# EthD domain-containing protein and a 63-residue minibinder: questions at the interface

The target is an EthD domain-containing protein from an Acidobacteriota bacterium.

Target sequence: MRARQGDRLMSSNSKVTPAIRRRTLIGLAGLAASASALKMAWGAEPGPFVIKRASLLQRKPGISHEEFVKHWVEIHAPMARACPGIGRYALTIVKSASTRKDVAPYEIQVDGIAELWFKSQADFDAYSNSAATKRLRDDGATFIGREIDFITEEQVIIS

Starting binder: MSAGRTFYLSLKLVLELGGKLSPEYQEQYEVLEDEADEDFFELHDRDPAAFFAELRRRVRRRR

This is the structural model for those sequences.
């Protein structure tokens, strides 16, 4: 008869570490078991983002890529600081594009990818409905010629 | 509202939020504030390249 080796860690006098960090093995179940230090797997960082909005942006006819980027960085993005609900905002500036020979190419011309993250549906709704966001969209129409927007869910594999 | 006026109001808002404009945008802002009328603002809707070319010309004129 074989006995399964029990977990001998944390035998008695566990010390709780205040550094609450990453996910931990929650499977230290067992009753009376080890007191793994009571690290909370979920509480160390700002709440995760639940919504990511990504937009593919093409510049308005009559302006250069450089003029598009300058307006975006120097005018449009600063205006976003007045908008409620934004948890993270990144300007992803397109520097080059390439295609694969083994997959049919997508024929698009994109100058930038706007990425916004929100911590909740309520934050996204506050953003979407604000007067500041309307001003941001109106500004966008002065230098964006084509746009498509995606509501996305990130699955982070490596951080 | 015309696209030209929207551009002007965007520049103004950056300043109101405590930001700084690059030298070229600052000069453009000042020309738009002092000289632009609605006909000029509406040029942006019809021909953005012509709007900015004329705006740059007016900036040079003031130097």
């Amino acid at each position: 008869m074989r006995a399964r080796q029990g977990d001998r860690l944390m035998s008695s006098n566990s010390k709780v570490t205040p550094a609450i960090r990453r996910r931990t093995l929650i499977g230290l179940a067992g009753l009376a078991a080890s007191a793994s230090a009571l690290k909370m797997a979920w509480g160390a960082e700002p709440g995760p983002f639940v919504i990511k909005r990504a937009s593919l942006l093409q510049r308005k006819p009559g302006i250069s890529h450089e003029e598009f980027v300058k307006h975006w960085v120097e005018i449009h993005a600063p205006m976003a600081r007045a908008c409620p609900g934004i948890g993270r905002y990144a300007l992803t500036i397109v520097k080059s594009a390439s295609t694969r020979k083994d997959v049919a190419p997508y024929e698009i011309q994109v100058d930038g990818i706007a990425e916004l993250w929100f911590k909740s549906q309520a934050d996204f709704d506050a953003y979407s409905n604000s007067a500041a966001t309307k001003r941001l969209r109106d500004d966008g129409a002065t230098f964006i010629g084509r746009e498509i927007d995606f509501i996305t869910e990130e699955q982070v594999i490596i951080s | 509202m015309s696209a030209g006026r929207t551009f002007y109001l965007s520049l103004k808002l950056v300043l109101e939020l405590g930001g700084k404009l690059s030298p070229e945008y600052q000069e453009q802002y000042e020309v738009l504030e002092d000289e632009a009328d609605e006909d000029f603002f509406e040029l942006h809707d019809r021909d953005p390249a012509a709007f900015f070319a004329e705006l740059r010309r007016r900036v040079r004129r003031r130097r």

Every structure here, and every verdict on binding, is computed by a model that predicts how the two chains fit together; nothing has been measured.

## Helices 1, 2 and 3

Is the binder predicted to bind the target better with L11D, V14R and Y25Q swapped in together?

No, much worse, by prediction, so the starting design remains the current lead. The model can no longer place the binder with confidence. In the lead, L11 and V14 on helix 1 both rest against the target's I75, and V14 also meets P78. Y25 on helix 2 lies against the target's K70, E74 and I75, and its side chain hydrogen-bonds to the backbone of H71. Charge at positions 11 and 14 probably suits that greasy contact poorly, but three swaps arrive together and none can be singled out.

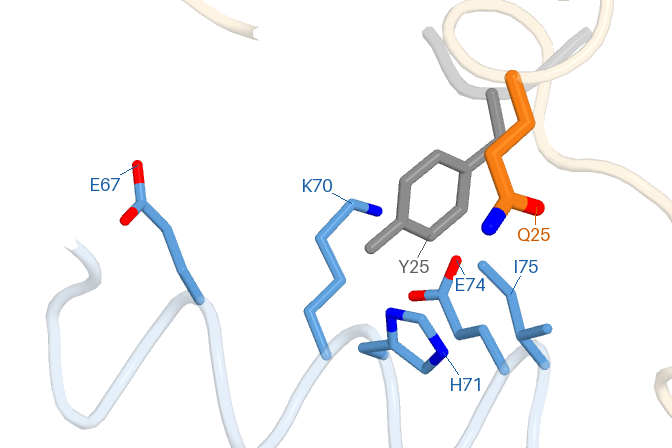
Y25Q laid onto the earlier design's pose, with the old side chain gray, the new one orange and the target's E67, K70, H71, E74 and I75 blue. Each close-up shows one of several predicted models, with close polar atoms joined by dashes; a bond that most other predictions lack is treated as absent in the text.

What happens to predicted binding in the S10A variant?

It likely goes down, and by a lot; the lead stays as it was. S10 sits on helix 1, where it touches the target's M79 and D139 and hydrogen-bonds to D139. Alanine is nearly the same size but has no hydroxyl, so it cannot make that bond. As this is the only swap, the loss belongs to it, and the missing hydrogen bond is the likeliest reason.

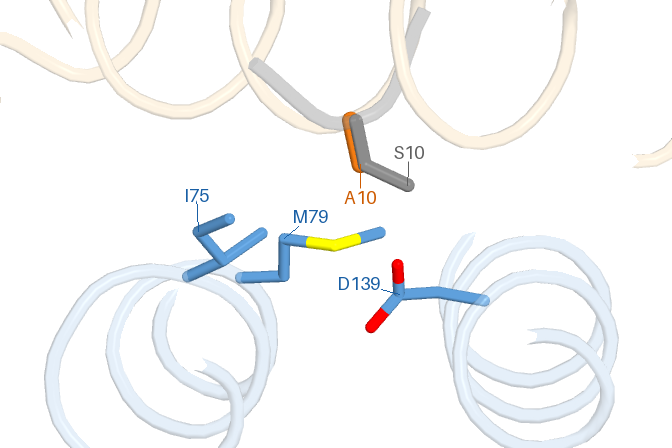
S10A in close-up, with the target's I75, M79 and D139.

I'm deciding whether to order the F40L variant of this binder. Is it predicted to bind the target better or worse than the current lead?

Better; binding is predicted to improve, and F40L is carried forward. Yet position 40, on helix 3, has no steady contact with the target either as phenylalanine or as leucine. The contacts therefore don't explain the gain. An effect within the binder itself is possible, but nothing here shows it.

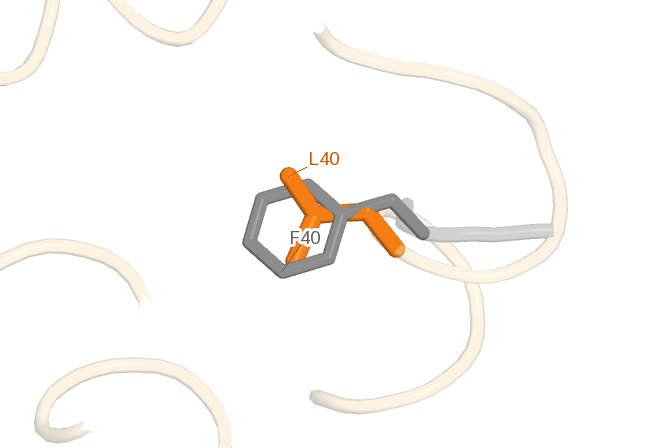
F40L in close-up, with no target residue near enough to be drawn.

Is the binder predicted to bind better or worse after L17K, Y25S and F52L?

Far worse, apparently, so the lead with F40L stands. The confident fit is lost. L17, toward the end of helix 1, had been resting on the target's A82, and Y25 had its cluster of K70, E74 and I75 plus the bond to the H71 backbone. F52 on helix 4 had no steady contact to lose. Serine keeps a hydroxyl but gives up tyrosine's ring, and lysine brings charge to a small greasy contact; either could plausibly hurt, and the round can't separate them.

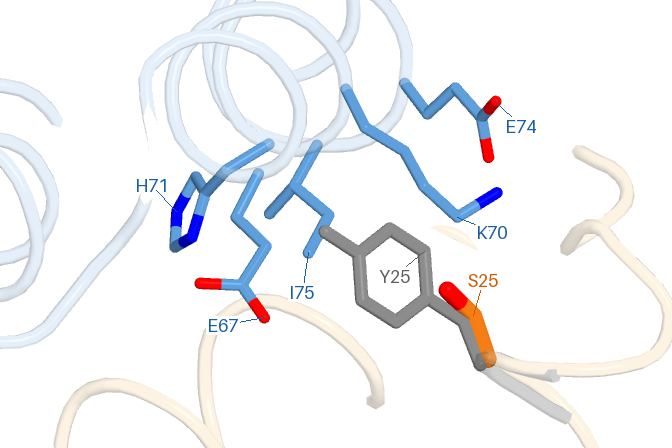
Y25S laid onto the earlier design's pose, with the target's E67, K70, H71, E74 and I75.

What would you expect if L11I and Y25H were applied to the binder and then tested against the target?

Expect much weaker binding, likely, with the lead unchanged. These are gentler swaps: isoleucine is as greasy as the leucine that met the target's I75, and histidine is still aromatic. Even so, the model finds no dependable placement. Histidine is smaller than tyrosine and lacks its hydroxyl, which may matter beside K70, E74 and H71, though L11I could share the blame.

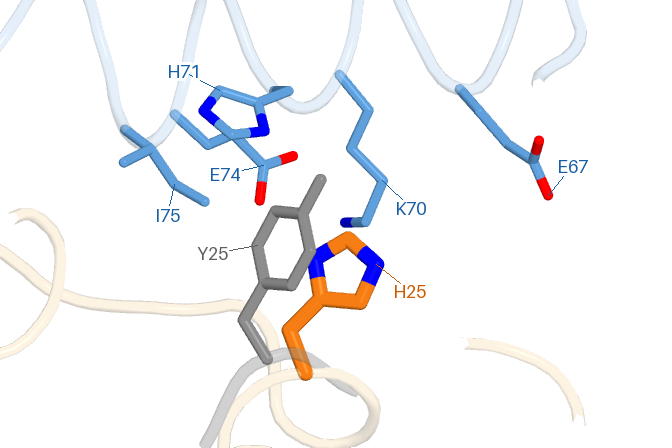
Y25H laid onto the earlier design's pose, with the target's E67, K70, H71, E74 and I75.

## The start of helix 1, and helix 4

Is the binder predicted to bind the target better with A3D, T6I and P48I?

No, far worse, according to the prediction, and the lead is kept. Before the swaps, A3 and T6 near the start of helix 1 both touch the target's T142, T6 also reaches D138, and P48 on helix 4 sits against K60. Afterward no trustworthy arrangement remains. Aspartate puts a negative charge in the neighborhood of the target's own D138, a plausible source of repulsion, but this round alone can't pin the loss on it.

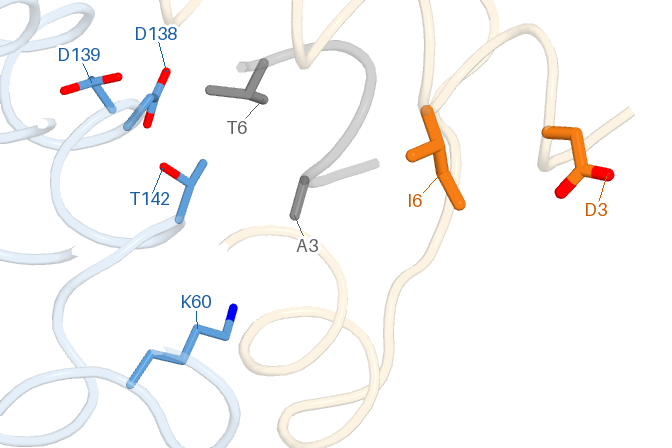
T6I and A3D laid onto the earlier design's pose, with the target's K60, D138, D139 and T142.

What happens to predicted binding in the variant that has T6I and P48I again, now with A50G in place of A3D?

It likely goes up, and all three swaps join the current lead. I6 keeps the contacts T6 had, with the target's D138 and T142. I48 holds on to K60 and adds G62 and I63, so the larger greasy side chain probably covers more of that loop. Position 50 has no steady contact before or after. T6I and P48I are evidently tolerable in this setting, which turns suspicion toward A3D in the previous round, although A50G might also be helping.

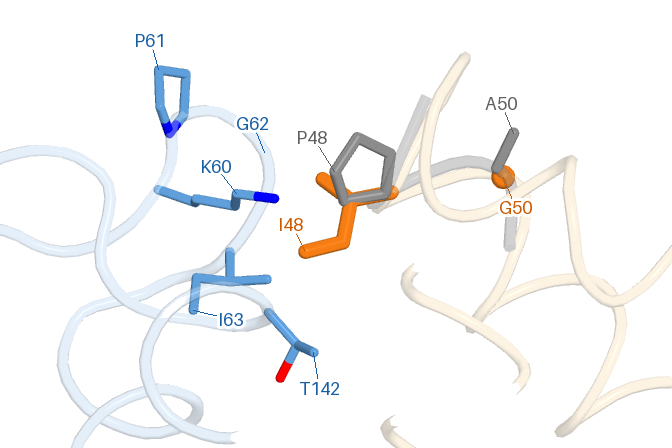
P48I and A50G in close-up, with the target's K60, P61, G62, I63 and T142.

## Helix 2 and the loop before it

I'm deciding whether to order the variant with S10W and Y25I. Is it predicted to bind the target better or worse than the current lead?

Worse; binding is predicted to drop sharply, and the lead holds. S10 still had its hydrogen bond to the target's D139, and Y25 now touched H71 as well as K70, E74 and I75. Tryptophan is far bulkier than serine, while isoleucine is greasy but has neither ring nor hydroxyl. S10A failed by itself, so position 10 looks sensitive, but the share owed to Y25I stays unknown.

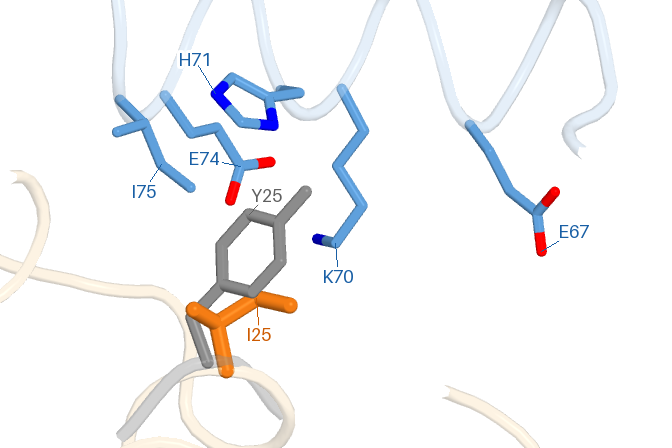
Y25I laid onto the earlier design's pose, with the target's E67, K70, H71, E74 and I75.

Is the binder predicted to bind better or worse after S22Y, H44T and A49L?

Far worse, it appears; nothing is carried forward. S22, in the loop between helices 1 and 2, hydrogen-bonds to the target's K70 and E74. H44 on helix 3 touches T142, and A49 on helix 4 only grazes G62. With all three changed, the model loses its hold on the complex. The extra bulk of tyrosine and leucine may not fit where small residues sat, but no single swap is isolated.

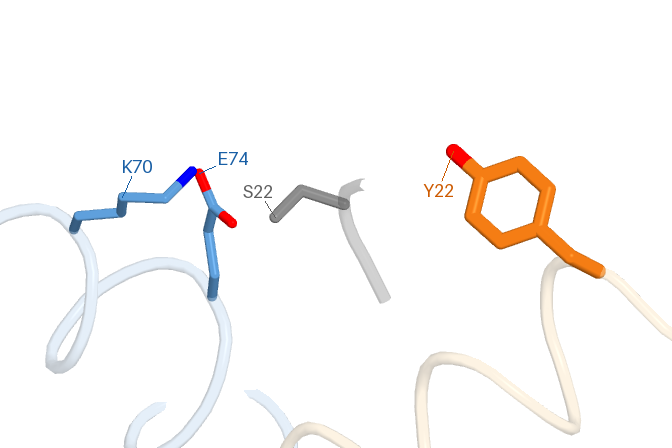
S22Y laid onto the earlier design's pose, with the target's K70 and E74.

## Along helix 1

What would you expect if L17N were applied to the binder and then tested against the target?

Expect much weaker binding, probably, so the lead is unchanged. This time there is a single swap and a readable pose. L17 had rested on the target's A82; N17 has only a marginal touch there, and nearby L13 loses its contact with M79. A polar side chain is likely a poor partner for these greasy residues.

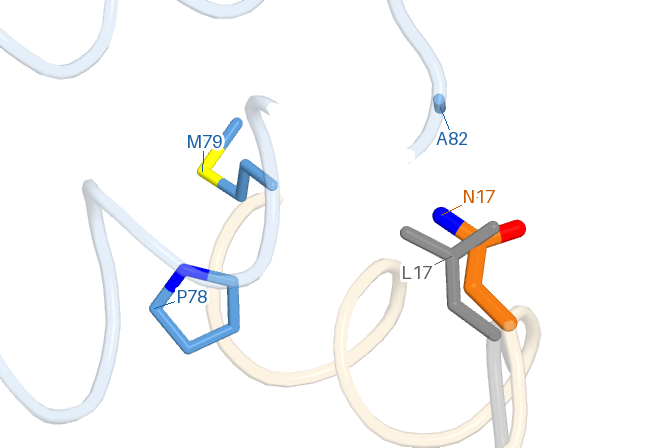
L17N in close-up, with the target's P78, M79 and A82.

Is the binder predicted to bind the target better with I6H, V14I and Y25Q?

No, far worse, the model suggests, and the lead stays put. I6 had been against the target's D138 and T142, V14 against I75 and P78, and Y25 in its usual group around H71. The confident pose disappears. Glutamine has an amide where tyrosine has a ring and hydroxyl, a likely handicap, but I6H and V14I came with it and may contribute.

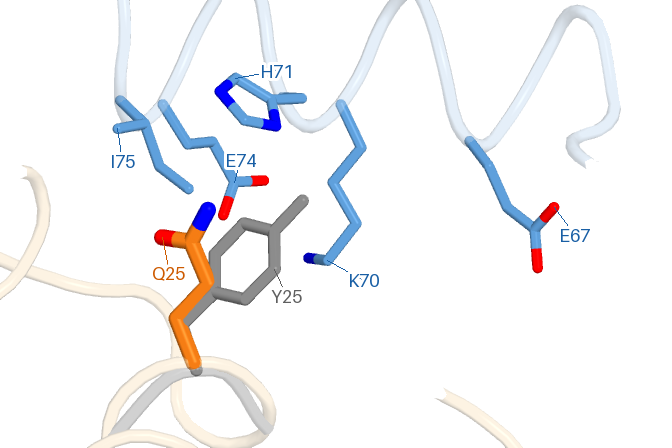
Y25Q laid onto the earlier design's pose, with the target's E67, K70, H71, E74 and I75.

## Helix 4 beside the target's loop

What happens to predicted binding in the variant with L11Q, I48V and R56H?

It likely goes down, by a wide margin, leaving the lead in place. L11 had met the target's I75, I48 had met K60, G62 and I63, and R56 had lightly brushed E67. The binder no longer settles into a reliable position. I48V only trims a greasy side chain, whereas L11Q puts a polar group against I75, so the latter is the more obvious suspect, without proof.

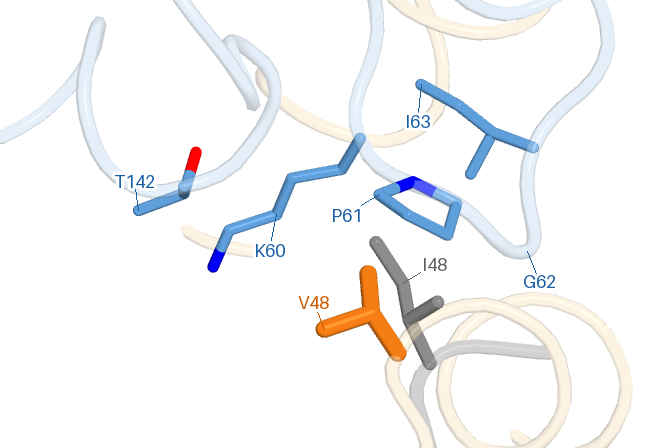
I48V laid onto the earlier design's pose, with the target's K60, P61, G62, I63 and T142.

I'm deciding whether to order the variant with I48M and A49R. Is it predicted to bind the target better or worse than the current lead?

Worse; a large drop in binding is predicted, and neither swap is kept. I48 was in contact with the target's K60, G62 and I63, with A49 just reaching G62. Arginine is long and positively charged, so it may crowd the loop or be repelled by K60. Methionine is still greasy, but its effect can't be read separately.

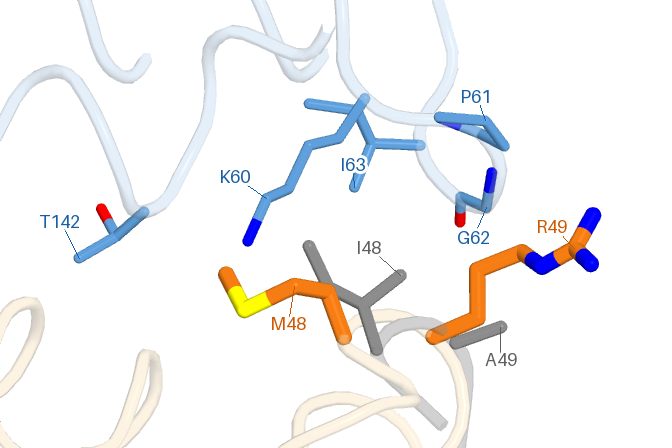
I48M and A49R laid onto the earlier design's pose, with the target's K60, P61, G62, I63 and T142.

Is the binder predicted to bind better or worse after D39E and F52Y?

Better, the prediction says, and both swaps enter the current lead. On helix 4, F52 only skimmed the target's I63, while Y52 rests firmly against it. Tyrosine keeps the aromatic ring and adds a hydroxyl, and the firmer contact may account for the gain. D39E on helix 3 preserves the negative charge and touches nothing on the target, but its contribution can't be ruled out.

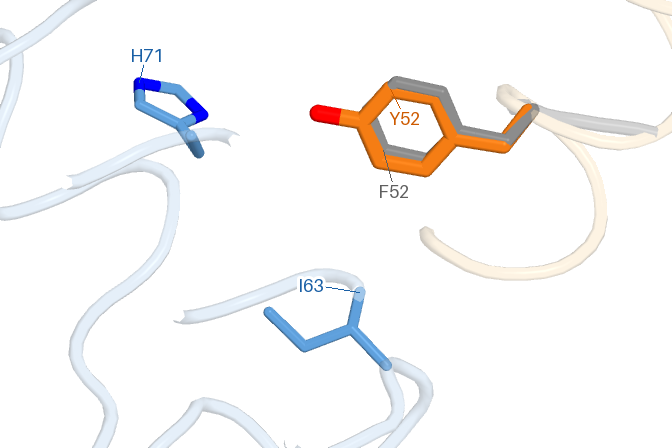
F52Y in close-up, with the target's I63 and H71.

What would you expect if R56L were applied to the binder and then tested against the target?

Expect far weaker binding, likely, with the lead retained. R56, on helix 4, had only a light touch on the target's E67, and L56 has no steady contact at all. The effects spread: F7 loses I75, V14 loses P78 and I48 loses G62. The opposite charges of R56 and E67 probably attract, which an uncharged leucine can't replace.

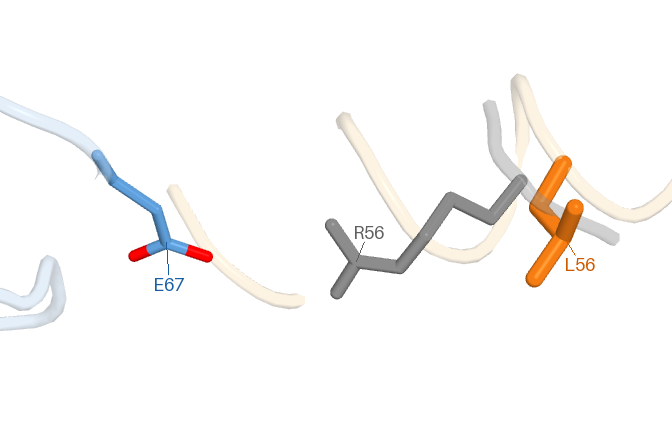
R56L in close-up, with the target's E67.

## Helix 4 and the two ends of helix 1

Is the binder predicted to bind the target better with A3Y and R56Y?

No, much worse, as modelled, and the lead is unchanged. A3 had been tucked against the target's T142, and R56 had its slight touch on E67. No confident placement survives. Tyrosine at 56 gives up the positive charge, in line with the R56L result, while tyrosine at 3 is far larger than alanine and may add a clash of its own.

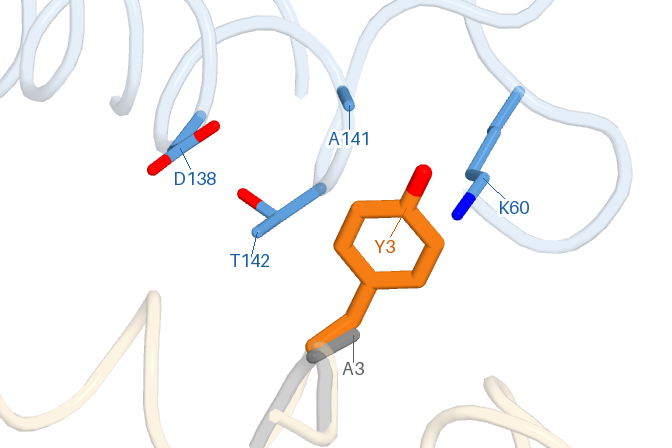
A3Y laid onto the earlier design's pose, with the target's K60, D138, A141 and T142.

What happens to predicted binding in the variant with L17E and Y52S?

It likely goes down, plainly though not drastically, and the lead keeps its place. E17 no longer holds the target's A82 and S52 no longer holds I63. V14 also loses P78, and I48 loses K60. Glutamate brings charge where a greasy leucine sat, and serine lacks tyrosine's ring, so both probably weaken the contact, but their shares can't be divided.

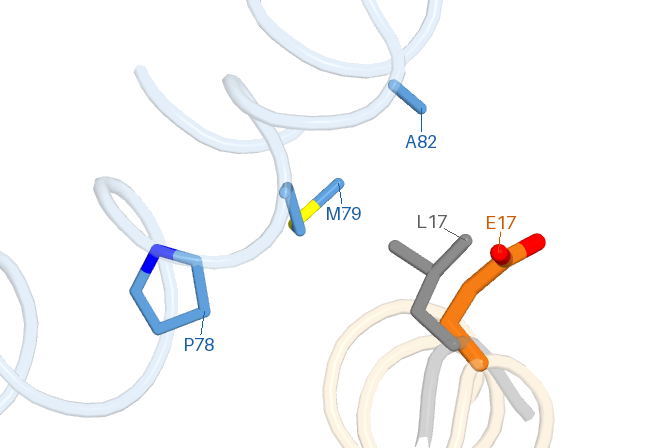
L17E in close-up, with the target's P78, M79 and A82.

## The whole interface

Which design comes out best overall? It is the one that carries F40L, T6I, P48I, A50G, D39E and F52Y, and its binding is predicted to be far stronger than the starting design's.

Best design: MSAGRIFYLSLKLVLELGGKLSPEYQEQYEVLEDEADEELFELHDRDIAGFYAELRRRVRRRR

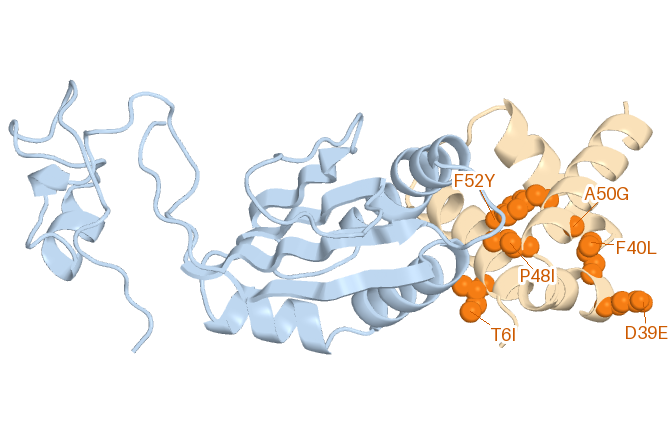
The whole final complex, target pale blue and binder pale orange, with the side chains that differ from the start as orange spheres.

What does this target want from a binder?

The predictions favor a greasy face on helix 1. L11 and V14 meet the target's I75, L13 meets M79 and L17 meets A82. At 17, asparagine fails alone, and lysine and glutamate fail in company, so polar or charged residues are best avoided there. At 11 and 14 even greasy replacements sat in failing sets, so leucine and valine are the safer choices, though neither position was tested alone.

Within that face, position 10 needs something small that can hydrogen-bond to the target's D139. Serine does this, and alanine alone does not suffice. Position 3 seems to want a small, uncharged residue, and position 6 accepts isoleucine beside D138 and T142; the evidence for both comes from combined swaps.

Y25 looks like an anchor, with its ring among the target's K70, H71, E74 and I75 and its side chain bonded to the H71 backbone. Glutamine, serine, histidine and isoleucine all appear in failing sets, always with other swaps, so keeping tyrosine is prudent rather than proven. The same caution applies to S22, which bonds to K70 and E74.

On helix 4, the predictions favor isoleucine at 48 and tyrosine at 52 against the loop around I63, a small residue at 49, and a positive charge at 56 near E67. Only the arginine at 56 is backed by a swap made alone. F40L is a reminder that a residue with no steady target contact can still shift the prediction, for reasons the contacts don't reveal.